Fitting a minibinder to a KilA-N domain-containing protein

The site on this Pseudomonadaceae KilA-N domain-containing protein mixes oily side chains with charged ones. A binder, here a 66-residue pair of helices, has to cover nonpolar surface without stranding charges away from water or a partner. All structures and binding outcomes below come from computation, not measurement.

Target sequence: MNIDIKHKHAGHLITIEGHPFKANNAGMWSLTEIWQTLKLPKAKAPGRWRGKEKDRLSQSQNLDVRNLGNAGHRALATKRAAIEYAAWVSPEFKDMVFDAFEAILEMPEVAQAVTDKMRQLGYDHSAALLEREKDNRAPALRAMNRGRSLSPAQKERQRMNNRVCAEANRLRKAGHDWH

Starting binder sequence: SRERIRELEALKKIAEAKVKAFADKWGEKMDKRYGPKDGDAKRLMEFKESLIFNQVDDLFEFLMSN

The predicted pose of the binder on its target:
Amino acid sequence: MNIDIKHKHAGHLITIEGHPFKANNAGMWSLTEIWQTLKLPKAKAPGRWRGKEKDRLSQSQNLDVRNLGNAGHRALATKRAAIEYAAWVSPEFKDMVFDAFEAILEMPEVAQAVTDKMRQLGYDHSAALLEREKDNRAPALRAMNRGRSLSPAQKERQRMNNRVCAEANRLRKAGHDWH
Amino acid sequence: SRERIRELEALKKIAEAKVKAFADKWGEKMDKRYGPKDGDAKRLMEFKESLIFNQVDDLFEFLMSN
């Protein structure tokens, strides 16, 4: 008997230079294939990825890195793990993802559609709260994040973004006359 | 209904345009902060944009689902 549990992202596409990269039946992409296509340095190869974030992703089944001996590594990642890999390659990227998504959720028509969907699904308390705060700048984000504070990774990213903005301001003040 | 789906599809196009404009601003800010990039930096930015657009797709699949 074959029991296939198809992940919601199975077969979904990430497009790079017009080349689609399709998630497998477990909703995972090959980071090795993406790394090759992006022509990233060897120092940024998925097999060289280290740290607590990578370990947590492996433990939560978001990342599967296998040592293939002479064939190198196979690195399979959910969308969440691919975002974290991109953030490891470029630390500011995670801030961009959350800021862009928040901007979408603040659109009034999007906020209303989220409210309508939450009501349809029987989340009346969350929908009523969203309607009461629809003039709020982030009503849809609050409804979607109900019951959840920022994860440790999200908090770390926000701290990093604040440091980057502070450093940019310092460099602008100090280096403004340097060419 | 069919009209609601058309409305959400139109809204999705507007949201995608906003994401693209936002991603372009972030890319310009990052390039200024860390210096000029070669074509590999452009490819990395396209990868990042693809991840964001996939999240927009997830949102609108949620909104259109039964």

1. What happens when the binder's first helix takes Leu8Trp and Trp26Leu? Result: The pair is predicted to be very harmful. Originally, Leu8 grazes target Ala113 and Trp26 rests on target Asp95 and Met96. The variant has no reliable modelled placement, so neither the added bulk nor the lost ring can be singled out.

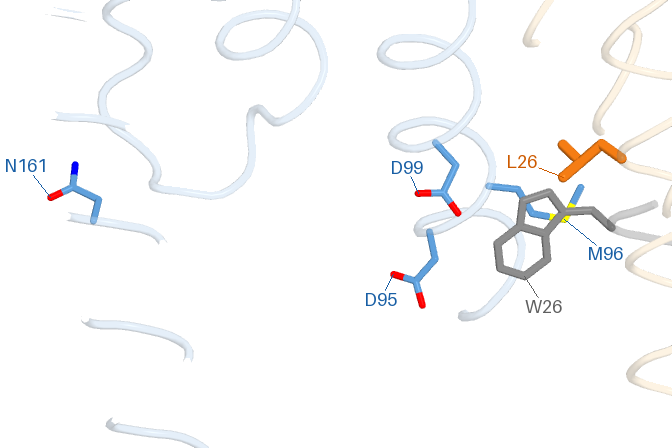
Trp26Leu near target Asp95, Met96 and Asp99, with the old side chain gray, the new one orange and target residues blue. The close-ups each come from a single predicted structure, whose polar contacts are dashed; the text follows the consensus of the predictions, so the two can differ.

2. How does Leu51Tyr, in the second helix, fare? Result: It ranks worse than the start. Leu51 sits against target Ala82, Ile83 and Phe93, while the tyrosine variant cannot be placed with confidence. This nonpolar patch may be a poor home for a larger ring bearing a hydroxyl.

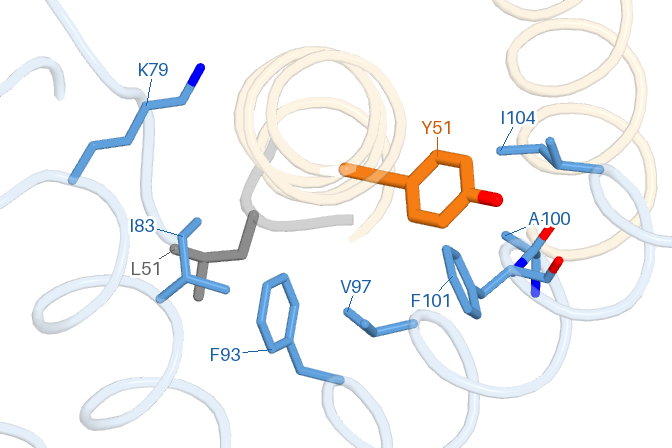
Leu51Tyr with target Ile83, Phe93 and Val97.

3. What do Phe47Arg and Asp58Asn do in the second helix? Result: The variant comes out far behind in the prediction. Phe47 lies among target Ile14, Ile16, Ile34, Leu38 and Ala86; Asp58 hydrogen-bonds to target His9 and forms a salt bridge with target Lys79. The new contacts are uncertain. Putting charge into an oily pocket, removing an ion pair, or both could be responsible.

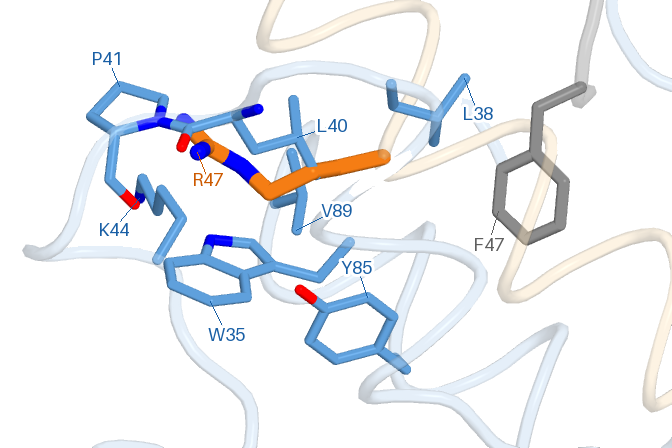
Phe47Arg laid onto the earlier design's pose, with target Leu38, Tyr85 and Val89.

4. What is the effect of Ala23Leu in the first helix? Result: The predicted effect is strongly positive, making this the best design so far. Both side chains only brush target Met96, so direct contact does not explain the gain. Binder Val56 now meets target Phe101, while binder Val19 leaves target Ile104 and binder Asp58 loses its bond to target His9. Leucine may adjust how the helices sit, and it is carried forward.

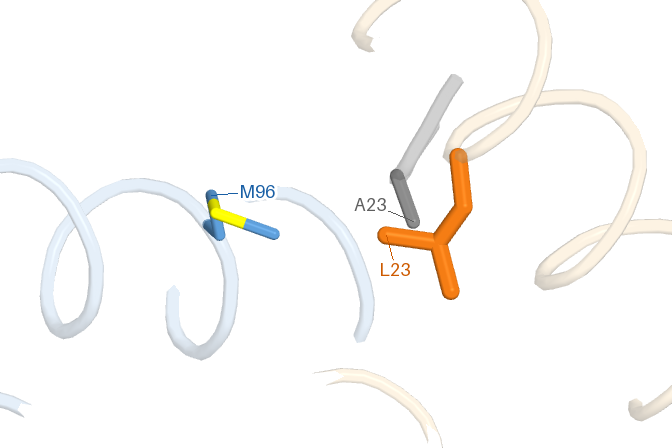
Ala23Leu beside target Met96.

5. How do Ser50Leu and Asn54Trp, in the second helix, compare? Result: The pair ranks far worse than the best design so far. Ser50 and Asn54 hydrogen-bond to a target strand, at the backbone of Thr15 and Leu13 respectively, and Asn54 also bonds to target His9 and Lys79. No dependable pose emerges for the variant, whose bulkier side chains plausibly disrupt this network.

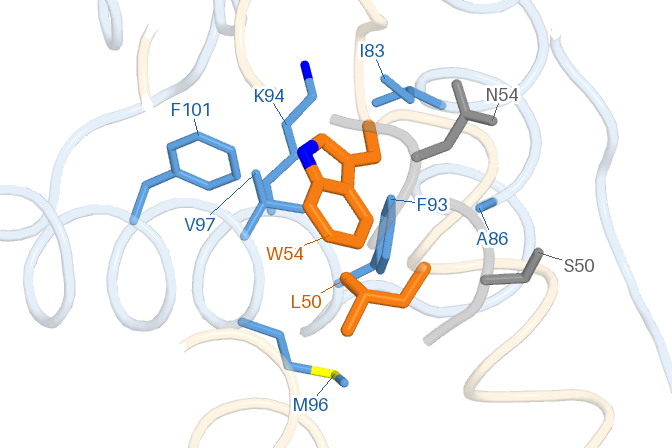
Ser50Leu and Asn54Trp laid onto the earlier design's pose, with target Ile83, Phe93 and Val97.

6. What follows from Leu23Tyr? Result: It is predicted to be very harmful. Where leucine hardly reaches the target, tyrosine presses on target Met96 and Ala100 and hydrogen-bonds to the Met96 backbone. However, binder Val56 loses target Phe101 and binder Arg43 loses target Lys39. Leucine may fill a space that alanine leaves open and tyrosine overfills.

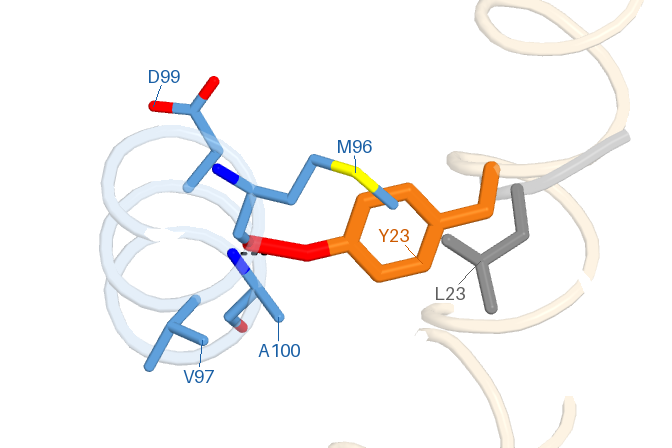
Leu23Tyr with target Met96, Asp99 and Ala100.

7. Where does Leu44Phe, in the second helix, rank? Result: It ranks far worse. Leucine touches target Val89; phenylalanine adds target Leu40, Ala86 and Ser90, while binder Arg43 leaves target Lys39. The contacts do not clearly explain so large a drop, though the rigid ring may crowd this spot.

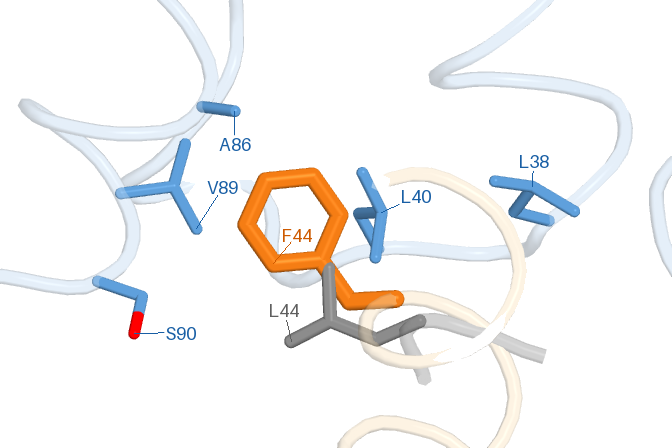
Leu44Phe among target Leu40, Ala86, Val89 and Ser90.

8. What comes of combining Lys48His and Asn54Asp in the second helix? Result: The predicted effect is strongly negative. His48 stays against target Phe93 and Met96 but lacks lysine's salt bridge to target Glu92 and hydrogen bond to target Ser90. Asp54 bonds to target His12 but loses asparagine's link to the target Leu13 backbone. The pose also shifts, parting binder Arg43 from target Glu17. Either mutation could contribute.

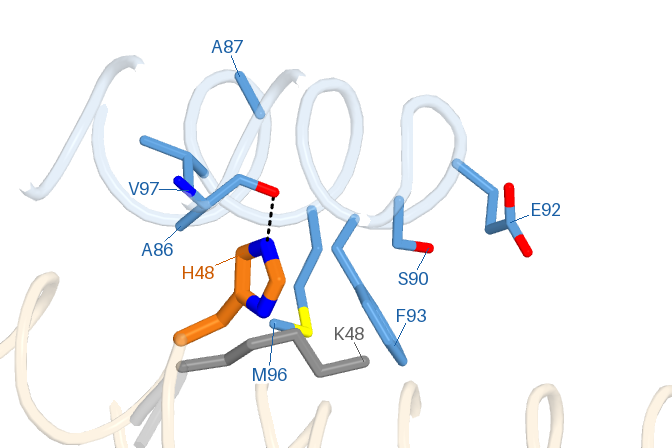
Lys48His with target Ser90, Glu92, Phe93 and Met96.

9. How does the first helix respond to Phe22Arg? Result: The variant comes out ahead in the prediction and becomes the best design so far. Phenylalanine lies against target Asp99 and Ala100. Arginine hydrogen-bonds to the target Asp99 backbone, touches target Ala103 and forms a salt bridge with target Glu106. Binder Trp26 also gains a bond to target Asp99. A flexible cation probably suits this acidic stretch, and Arg22 is kept alongside Leu23.

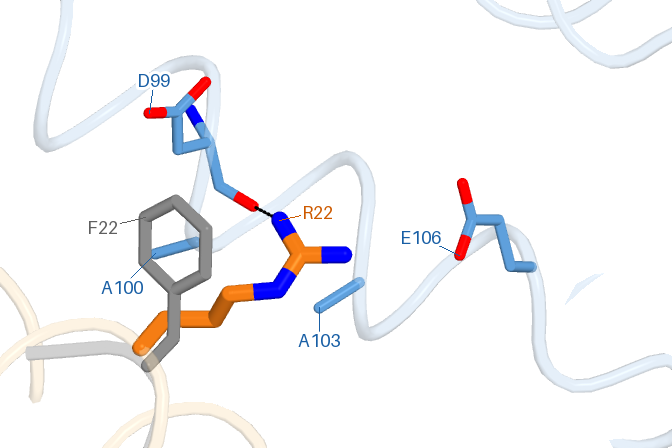
Phe22Arg with target Asp99, Ala103 and Glu106.

10. What does Glu61Thr do late in the second helix? Result: It is predicted to be harmless but brings no gain, and is not kept. Glutamate only skims target Lys8 and threonine has no lasting target contact, suggesting that little depends on this position.

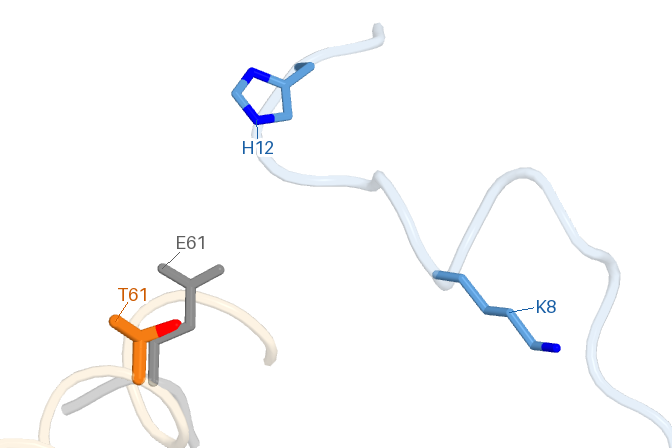
Glu61Thr with target Lys8 and His12.

11. How do Asn54Gln and Asn66Glu fare together? Result: They rank about level with the best design so far, which stands. Gln54 preserves asparagine's bond to the target Leu13 backbone and its contact with target Lys79, although binder Ser50 loses its bond to target Thr15. Terminal residue 66 just grazes target Lys117 and Gln120 in either form. Keeping an amide at 54 may explain the tolerance.

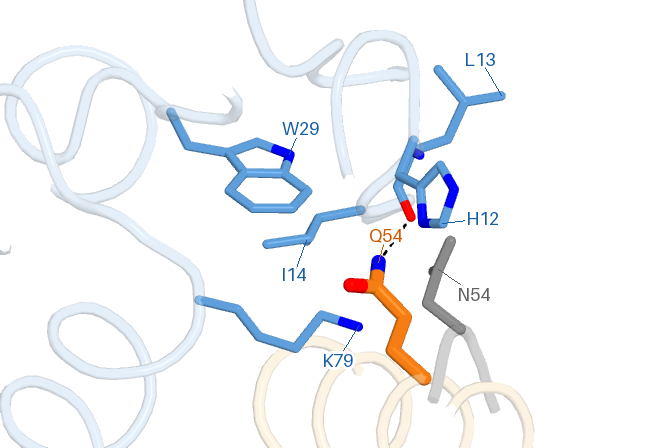
Asn54Gln with target His12, Leu13 and Lys79.

12. What is the effect of Phe47Asn? Result: It comes out far behind in the prediction. Of the hydrophobic cluster around the ring, asparagine reaches only target Ile16, and binder Arg43 loses contacts too. Here position 47 changes alone, and the result suggests that its pocket needs nonpolar bulk, consistent with the earlier variant carrying arginine.

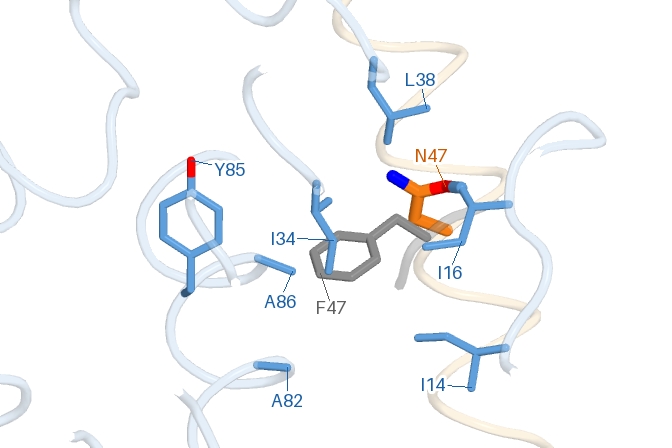
Phe47Asn among target Ile14, Ile16, Ile34 and Leu38.

13. What happens with Gly39Arg and Asp40Gln, early in the second helix? Result: The pair is predicted to be helpful, and both mutations join the best design so far. Glycine has no stable target contact, whereas Arg39 forms a salt bridge with target Glu17. Asp40 only brushes target Leu38 and Lys39, whereas Gln40 bonds to that lysine's backbone and rests on target Leu40. Both plausibly complement these target loops, but their contributions cannot be separated.

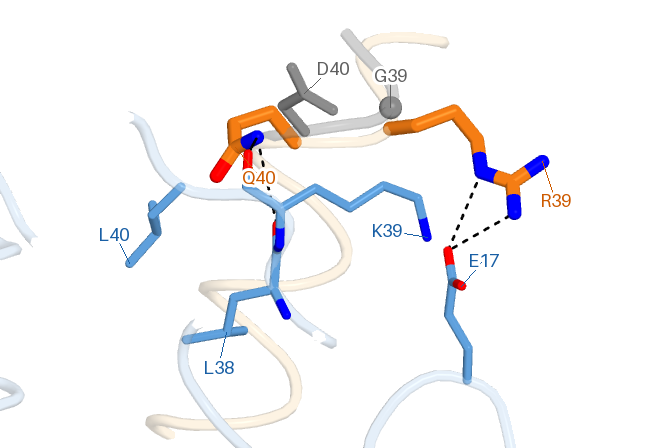
Gly39Arg and Asp40Gln with target Glu17, Lys39 and Leu40.

14. Where does Leu59Arg, in the second helix, rank? Result: It ranks about the same and is not carried forward. Leucine lightly touches target Phe101, Ile104 and Val114. Arginine lies against target Phe101, Asp177, Trp178 and His179 and bonds to the Asp177 backbone. The cost of drawing a charge out of water may offset these contacts.

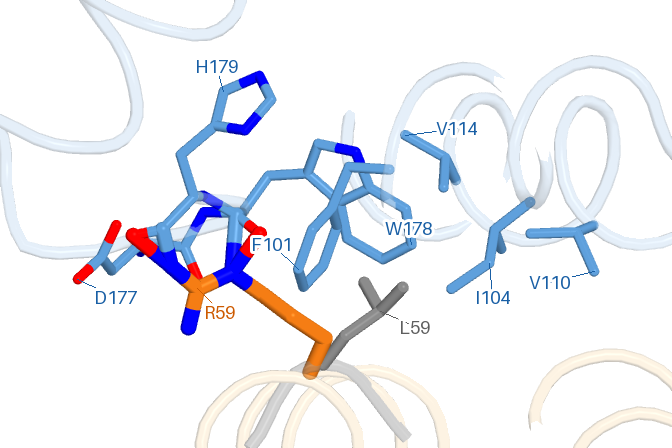
Leu59Arg with target Phe101, Asp177, Trp178 and His179.

15. What does Glu49Met do in the same helix? Result: The predicted effect is neutral, and Glu49 stays. Neither side chain engages the target consistently, which probably explains why exchanging a charged residue for an oily one matters little.

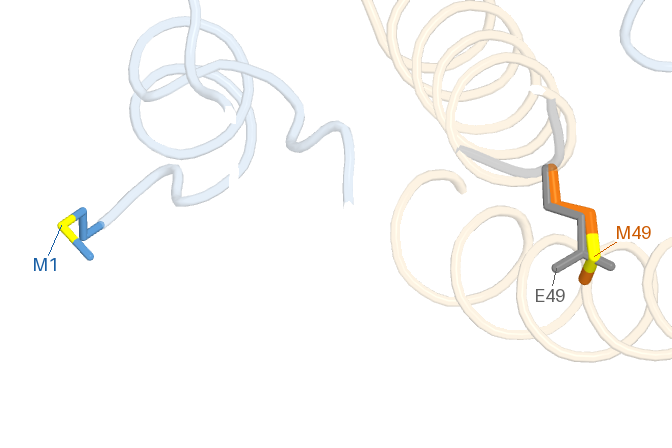
Glu49Met with target Met1.

16. How does Asp58Glu compare? Result: It comes out about even in the prediction, so Asp58 remains. Both acids form a salt bridge with target Lys79. The longer glutamate also leans on that lysine and target His12 but approaches the like charge of target Glu167, effects that may cancel.

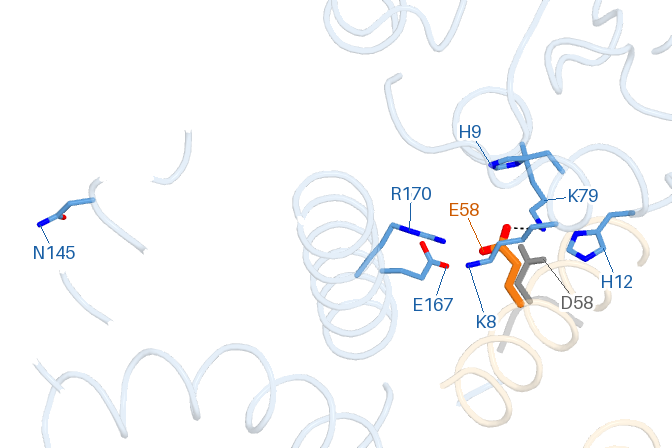
Asp58Glu with target His12, Lys79 and Glu167.

The best design overall comes from trial 13 and carries Phe22Arg, Ala23Leu, Gly39Arg and Asp40Gln. It ranks far better than the start, and its interface is predicted with confidence.

Final binder sequence: SRERIRELEALKKIAEAKVKARLDKWGEKMDKRYGPKDRQAKRLMEFKESLIFNQVDDLFEFLMSN

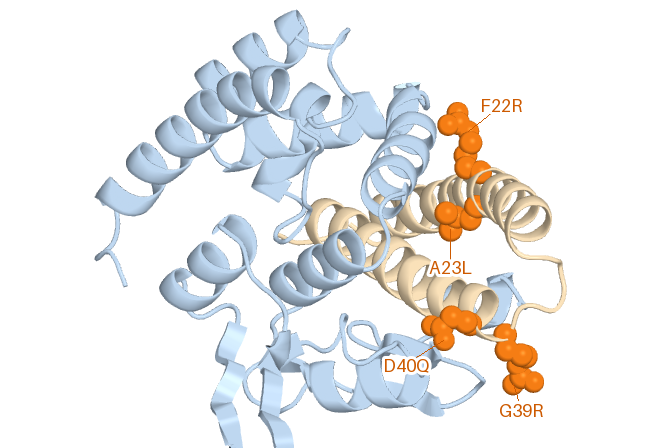
The final complex, with the target pale blue, the binder pale orange and side chains that differ from the start as orange spheres.

Against this target, the predictions favor a nonpolar core on the binder's second helix: Phe47 in the pocket around target Ile16 and Leu38, and Leu51 against target Ile83 and Phe93. On the first helix, they prefer leucine at 23 to alanine or tyrosine. Binder Trp26 covers target Met96, though its contribution is not isolated.

Around that core, the predictions favor matched polar groups: binder Arg22 facing target Asp99 and Glu106, and binder Arg39 with Gln40 at the target's loops. Paired mutations suggest, less firmly, keeping binder Lys48, Ser50, an amide at 54 and an acid at 58. Binder positions 49, 59 and 61 tolerate the replacements tried. The changes to avoid are polar side chains at 47 and aromatic rings in place of leucine at 23, 44 or 51, even where a ring touches more of the target.